# A nanobody against an Arcobacter arenosus EthD family reductase

The starting design was a 121-residue nanobody (VHH) that sat against a helical stretch and the adjoining loop of an EthD family reductase from Arcobacter arenosus.

Target sequence: MVRVSILYPNGEDIKFDMDYYLDTHIPMAGELIGDVLKGSNIDYGLANAIPGQEIPYVVMTHLTFESVEAFQEAFTPHADKIMNDLPNFTNSNPIIQISKVKI

Starting nanobody: QVQLVESGGGLVQAGGSLRLSCTASGYISDIFMMAWYRQAPGKERELVAAILFGTLPIYADSVKGRFTISRDNTKNTVSLQMDSLKPEDTAVYYCNAKQLNRRTRKIYEFWGQGTQVTVSS

Here is the predicted structure of the unmutated complex.
Amino acid sequence: MVRVSILYPNGEDIKFDMDYYLDTHIPMAGELIGDVLKGSNIDYGLANAIPGQEIPYVVMTHLTFESVEAFQEAFTPHADKIMNDLPNFTNSNPIIQISKVKI
Amino acid sequence: QVQLVESGGGLVQAGGSLRLSCTASGYISDIFMMAWYRQAPGKERELVAAILFGTLPIYADSVKGRFTISRDNTKNTVSLQMDSLKPEDTAVYYCNAKQLNRRTRKIYEFWGQGTQVTVSS
């Protein structure tokens, strides 16, 4: 199992439309990727663990796949459509990390 | 406002290798995709390989296992290592970049001039 983490950095001028993201973007991407997607979690930033510090990420999305190859094969044909939708919900450029799931 | 300069094209025999390079300059903040496209005579331009968000490589099926895209973040350079070249890989190769502008919230697309790759049998 691998996890694709899509981390949207916070910032003073950062906007994020969570309603569009949950209601339009995520369903569109999920339909295109299909059953290869094994799980998803989406978090809206609440607080920094250090009081007085700003949250580092406005949204965090975690997607689970059986392998890096499974993710790449499912995503590549739809990369343009999925990525071209970004400005409809945010001006934040995400950081993407692929990790091995340990538990 | 983004300039892309390609290099590394040329003539090579089938089975050979070439390395293409593309350097981005100008206002390069918020570039989320750098890619190589190619166009053979009489054919439509097609994606060859891309790096999304500086880290995620994707490849067209026709080049998978033979081509490797990489990025040097210190020089804002994206390279395409092309191994096991075939005559079918003959095309003009174009560097492409996509930017999500933080202020305008629009995607802007930029293209290089193209570099010729010719693979002889």

Numbering is sequential along each chain and follows no antibody scheme. All structures were computed, and each change in binding reflects a prediction model's assessment of the interface rather than a measurement.

The nanobody's CDR2 laid Leu52, Phe53, Leu56 and Ile58 on a largely hydrophobic target patch that included Phe71, Phe75, Met83 and Ile96. In CDR3, Lys98 formed a salt bridge with target Asp80, while Leu100, Arg102, Arg105 and Ile107 covered the target's helix end and loop around Pro87 and Asn91. Each step mutated the working design, meaning the best one so far.

## Step 1: Y59L/L100I

With Y59L/L100I, computed binding went down sharply. In CDR2, Tyr59 had only grazed target Thr76, whereas Leu100 had packed against target Leu86, Pro87, Asn91 and Asn93. Isoleucine branches closer to the backbone and may have fitted less well, but the variant had no reliable pose to show which mutation mattered.

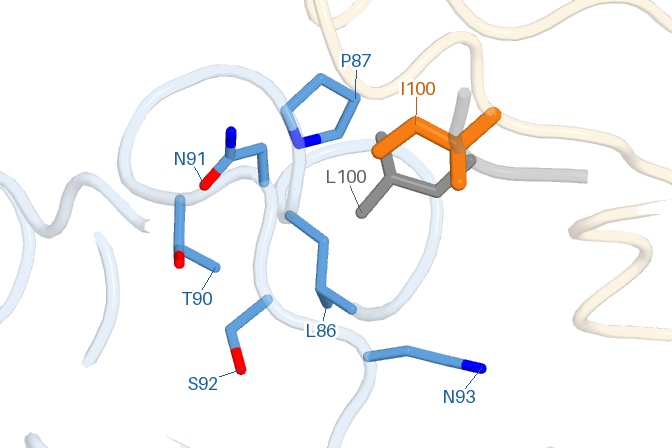
L100I beside target Leu86, Pro87, Asn91 and Asn93, with the old side chain gray, the new one orange and target residues blue. Each close-up shows one of several predicted models, with close polar atoms joined by dashes; only those that persist from model to model count as bonds in the text.

## Step 2: L52S/F53Y/R105N

L52S/F53Y/R105N made a far poorer predicted binder, which could not be placed with confidence. Leu52 had rested on target Phe75 and Met83, and Phe53 on target Met83, Leu86, Pro94 and Ile96, so the new hydroxyls may have been unwelcome. Asparagine also lacks the reach of Arg105, which had hydrogen-bonded to the target backbone at Pro87 and Asn88.

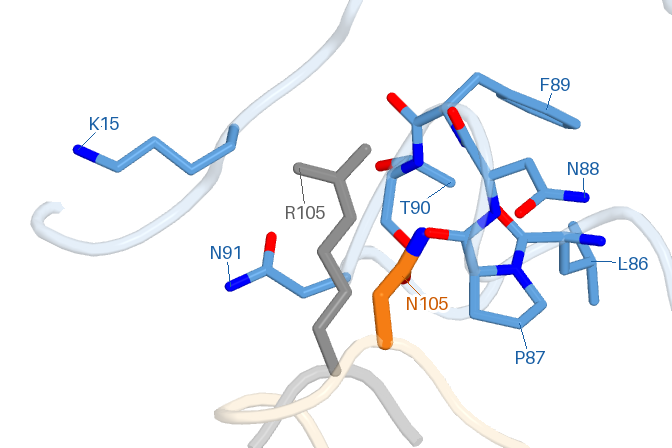
R105N, overlaid on the earlier pose, near target Pro87, Asn88 and Asn91.

## Step 3: F32Y/M33H/I58Q

Computed binding also fell steeply with F32Y/M33H/I58Q, leaving the pose uncertain. In CDR1, Phe32 had brushed target Met83 and Asn93, and Met33 had brushed target Asp80. Ile58 had sat more firmly on target Phe75 and Thr76, making polar glutamine a plausible, though unisolated, cause.

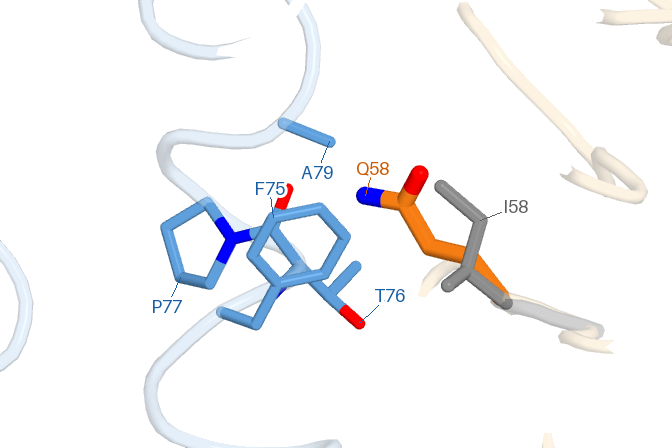
I58Q, overlaid on the earlier pose, near target Phe75, Thr76 and Ala79.

## Step 4: F32Y/K98R/L100I

The F32Y/K98R/L100I variant was a much poorer predicted binder and had no dependable pose. Arginine kept the charge that Lys98 had offered target Asp80, though in a bulkier group. The other two mutations had each appeared in an earlier losing combination, so the loss could not be assigned to any one.

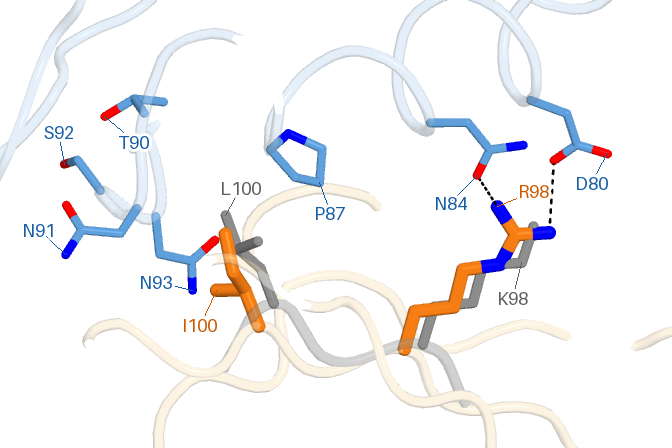
L100I and K98R with target Asp80, Asn84, Pro87 and Asn91.

## Step 5: F32I/M33K

With F32I/M33K, computed binding went up, and this variant became the working design. Ile32 packed against target Met83 and Asn93, which phenylalanine had only skimmed. Lys33 turned methionine's slight contact with target Asp80 into a salt bridge and also lay against Met83. Lysine seems suited here because it offers both a hydrocarbon stem and a charged tip, although either mutation could have supplied the gain.

Elsewhere in the nanobody, Lys98 traded its salt bridge for a hydrogen bond to target Asn84, and Leu100 and Arg102 stopped packing against target Asn93 and Ile14, respectively.

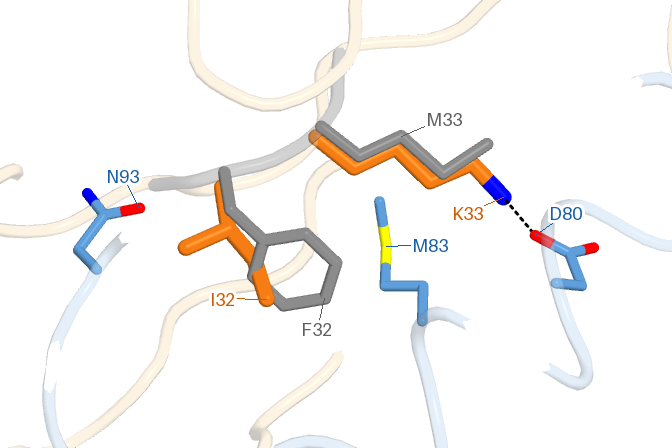
F32I and M33K with target Asp80, Met83 and Asn93.

## Step 6: D30G/K33N/N101L

D30G/K33N/N101L sent computed binding far down. Neutral Asn33 still met target Met83 but lost the salt bridge to Asp80, a likely cost even though nanobody Lys98 resumed that pairing. Gly30 gave up a light touch on target Asn93, and Leu101 gained one on target Asn91. Phe53 also lost its packing against target Leu86, while Arg102 regained target Ile14.

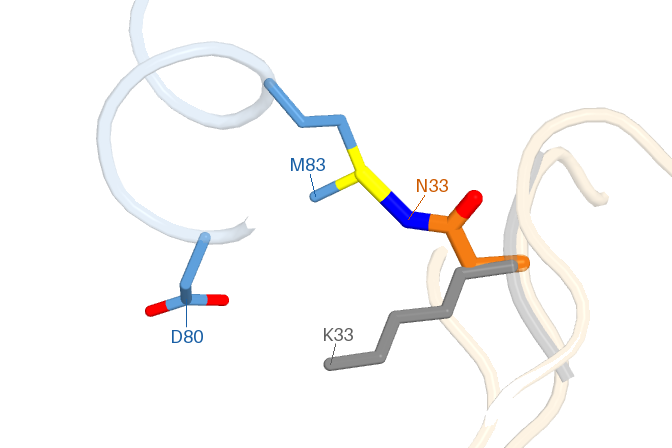
K33N with target Asp80 and Met83.

## Step 7: F53L/L100K

A far poorer predicted binder came from F53L/L100K, with no trustworthy placement. Leucine may have underfilled the space Phe53 had occupied among target Met83, Leu86, Pro94 and Ile96. Lysine, meanwhile, introduced a charge where Leu100 had met target Leu86 and Asn91.

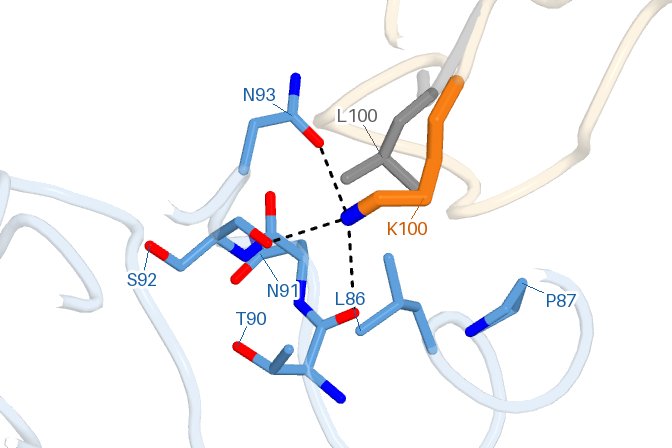
L100K with target Leu86, Pro87, Asn91 and Asn93.

## Step 8: D30N/R105G

Computed binding went down with D30N/R105G. Asn30 grazed target Asn93 just as aspartate had. Gly105 kept only a faint contact with target Pro87, losing arginine's hydrogen bonds to the Pro87 and Asn88 backbone and its packing against Thr90 and Asn91. Removing that long hydrogen-bond donor was the likelier cause.

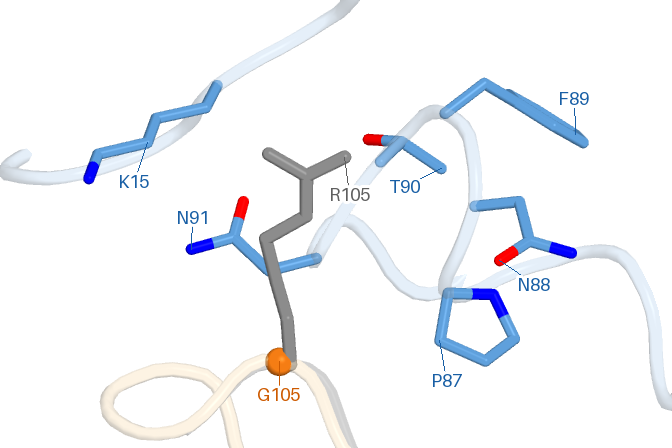
R105G with target Pro87, Asn88, Thr90 and Asn91.

## Step 9: L52M/L56G/L100R

L52M/L56G/L100R gave a much poorer predicted binder whose pose was unresolved. Three packing leucines had gone at once: Leu52 from target Phe75, Leu56 from target Phe71 and Phe75, and Leu100 from target Leu86 and Asn91. Glycine leaves no side chain to cover aromatic rings, which may explain part of the loss.

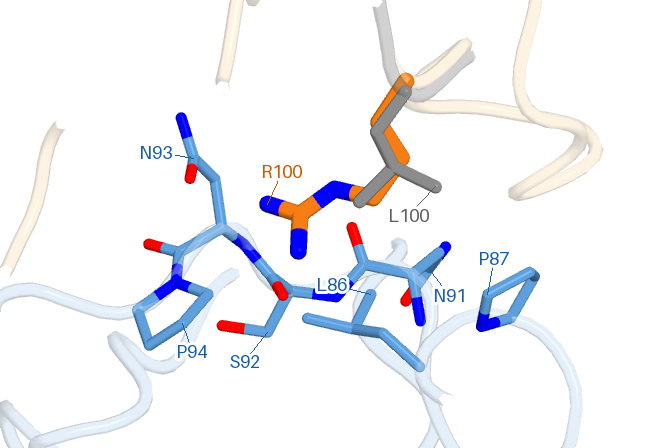
L100R, overlaid on the earlier pose, near target Leu86, Asn91 and Asn93.

## Step 10: D30W/L100T

After D30W/L100T, computed binding dropped a long way. Trp30 packed against target Asn93, which aspartate had scarcely reached. Thr100, however, lost leucine's hold on target Leu86 and Asn91 and merely brushed Pro87. Threonine is short and, like isoleucine, branches near the backbone, a shape that may suit this site poorly.

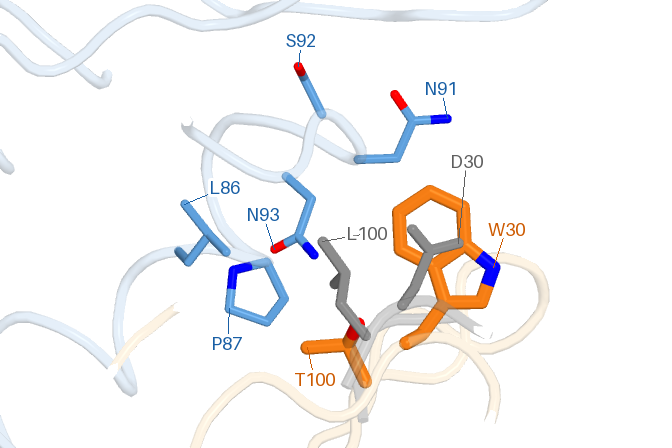
L100T and D30W with target Leu86, Pro87, Asn91 and Asn93.

## Step 11: L52T/R105M

The L52T/R105M pair produced a far poorer predicted binder, with no convincing pose. Threonine offered less hydrophobic surface than Leu52 had presented to target Phe75. Methionine kept much of the length of Arg105, but its side chain cannot donate hydrogen bonds to the target backbone. Either change could have been costly.

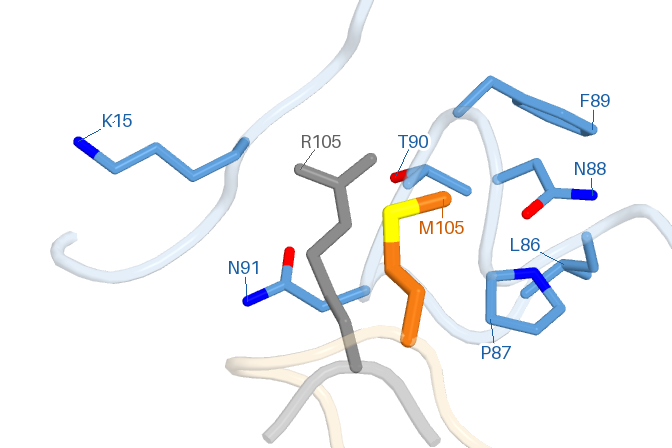
R105M, overlaid on the earlier pose, near target Pro87, Asn88 and Asn91.

## Step 12: D30E/L52S

Computed binding went down heavily with D30E/L52S, and the complex could not be modelled confidently. D30E only lengthened an acid at the edge of target Asn93, whereas L52S removed hydrophobic cover from target Phe75. The small, polar serine was the stronger suspect, consistent with step 2.

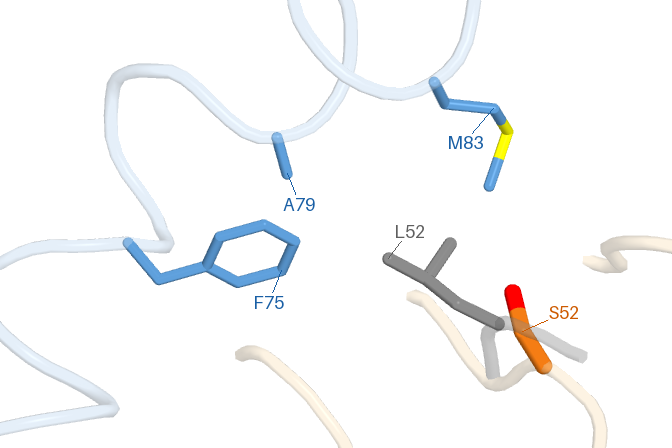
L52S, overlaid on the earlier pose, near target Phe75, Ala79 and Met83.

## Step 13: R105G/I107Y

R105G/I107Y was a much poorer predicted binder and lacked a settled pose. Besides removing the arginine that bonded to the target backbone, it put a large ring where Ile107 had fitted against target Asn84 and Pro87. The fall exceeded that of step 8, which shared R105G, suggesting that tyrosine added a penalty.

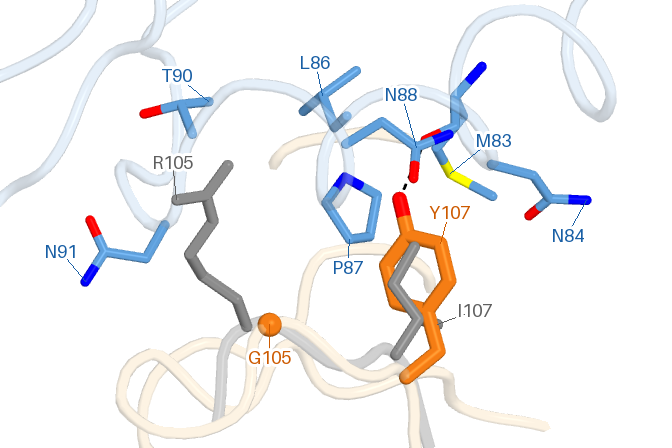
I107Y and R105G with target Asn84, Pro87 and Asn88.

## Step 14: D30E/L100R

D30E/L100R left computed binding about level and was not carried forward. Glu30 now hydrogen-bonded to target Asn93. Arg100 preserved leucine's packing against target Leu86 and Asn91, adding hydrogen bonds to Asn93 and the backbone of Thr90 and Ser92. These bonds brought no net gain, perhaps because polar groups must shed water to form them. Tolerance of this pair pointed toward the CDR2 mutations as the trouble in steps 9 and 12.

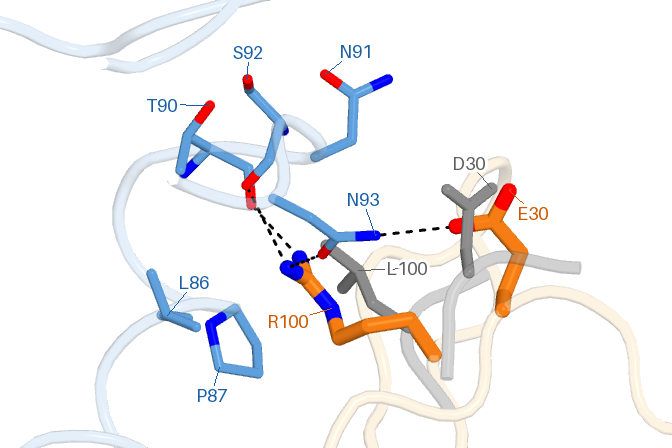
L100R and D30E with target Leu86, Thr90, Ser92 and Asn93.

## Step 15: I28T/S29G/T104R

I28T/S29G/T104R made a better predicted binder and became the working design. Positions 28 and 29 in CDR1 and 104 in CDR3 had no consistent target contact before or after, so their own contacts do not explain the gain. Elsewhere, Asp30 settled against target Asn93, and Lys98 recovered its salt bridge with target Asp80. An indirect effect on loop shape or charge was possible.

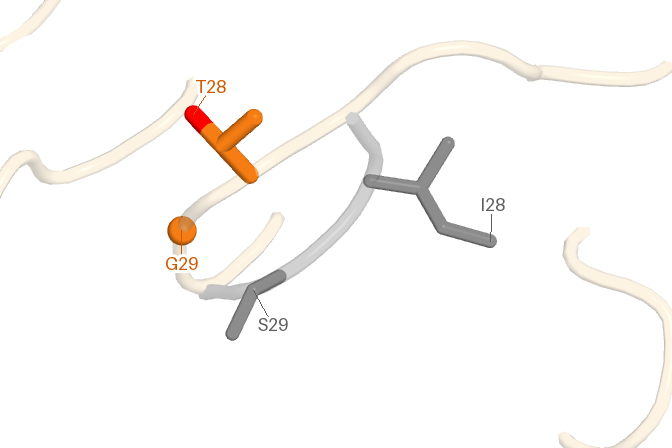
I28T and S29G, with the old binder overlaid on the new pose and no target residue close enough to draw.

## Step 16: K98H/I107L

Computed binding hardly moved with K98H/I107L, and the working design stayed as it was. His98 packed against target Met83 in place of lysine's bonds to Asp80 and Asn84, while Leu107 kept target Pro87 but lost Asn84. Arg105 lost its bond to the target's Asn88 backbone. New packing by Ile32, Ile58 and Arg105, against target Asn93, Ala79 and Pro87 respectively, may have compensated.

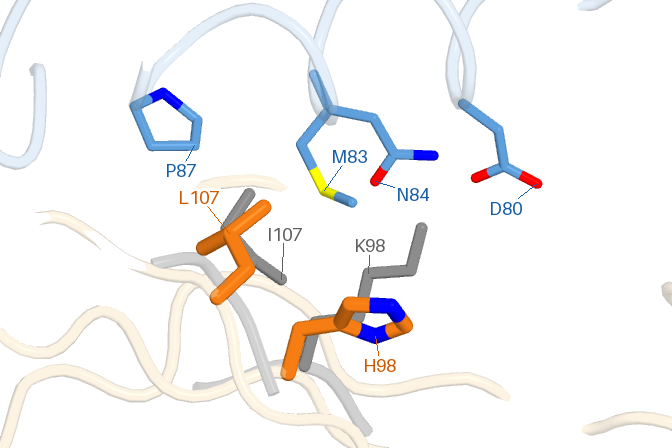
I107L and K98H with target Asp80, Met83, Asn84 and Pro87.

## Step 17: K106E/Y108E

K106E/Y108E gave a comparable predicted binder and was not kept. Glu106 grazed target Pro87 as lysine had, and neither side chain at 108 engaged the target steadily. These CDR3 positions probably lay too far toward the periphery for the added negative charge to matter.

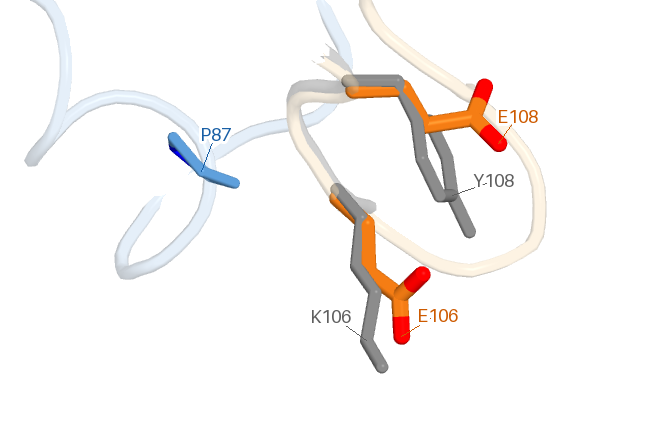
K106E and Y108E with target Pro87.

## Step 18: L56P/R102G/K106Y

With L56P/R102G/K106Y, computed binding fell sharply and no reliable pose emerged. Leu56 had covered target Phe71 and Phe75, Arg102 had held target Asn91 through packing and a backbone hydrogen bond, and Lys106 had been marginal. Besides removing contacts, rigid proline and flexible glycine may have reshaped their loops.

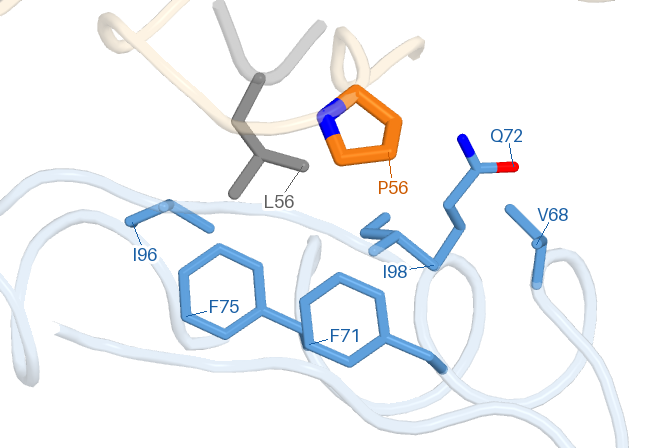
L56P, overlaid on the earlier pose, near target Phe71, Phe75 and Ile96.

## Step 19: D30G/K33N

D30G/K33N yielded a far poorer predicted binder that could not be positioned confidently. Asp30 had packed against target Asn93, and Lys33 had paired with target Asp80 while resting on Met83. This echoed step 6 without N101L. The lost positive charge was a likely cause, though it was never separated from the glycine mutation.

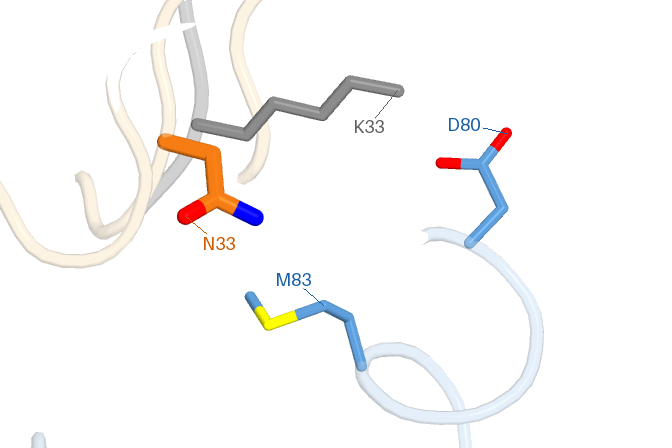
K33N beside target Asp80 and Met83.

## The final design

The best design came from step 15 and carried I28T/S29G/F32I/M33K/T104R. It was a far better predicted binder than the start, with an interface modelled at moderate confidence.

Final nanobody: QVQLVESGGGLVQAGGSLRLSCTASGYTGDIIKMAWYRQAPGKERELVAAILFGTLPIYADSVKGRFTISRDNTKNTVSLQMDSLKPEDTAVYYCNAKQLNRRRRKIYEFWGQGTQVTVSS

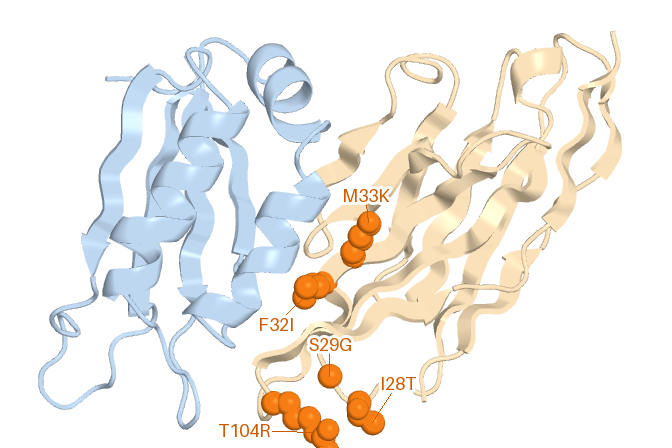
The whole final complex, with the target pale blue, the binder pale orange and side chains that differ from the start as orange spheres.

## What this target wants from a binder

The predictions favored hydrophobic cover for the target patch around Phe71, Phe75, Met83 and Ile96, supplied by nanobody Leu52, Phe53, Leu56 and Ile58. Every variant that altered one of these fared far worse, although each also carried other mutations.

They also favored positive charge at target Asp80, which in the final model formed salt bridges with nanobody Lys33 and Lys98 and a hydrogen bond with framework Tyr37. Lys33, introduced together with the aliphatic Ile32, appeared the more important lysine, since histidine was tolerated at 98 alongside I107L.

Along the target's helix end and loop, the preferred nanobody residues were Arg105 to bond to the backbone, Arg102 against target Asn91, and an aliphatic side chain at 107. Position 100 appeared to need enough reach to meet target Leu86 and Asn91, which leucine provided, as did arginine alongside D30E. Just outside the interface, Thr28, Gly29 and Arg104 helped as a group.

The predictions argued against small or polar replacements on the CDR2 face, the D30G/K33N pair, isoleucine or threonine at 100, loss of Arg105, and probably a bulky ring at 107.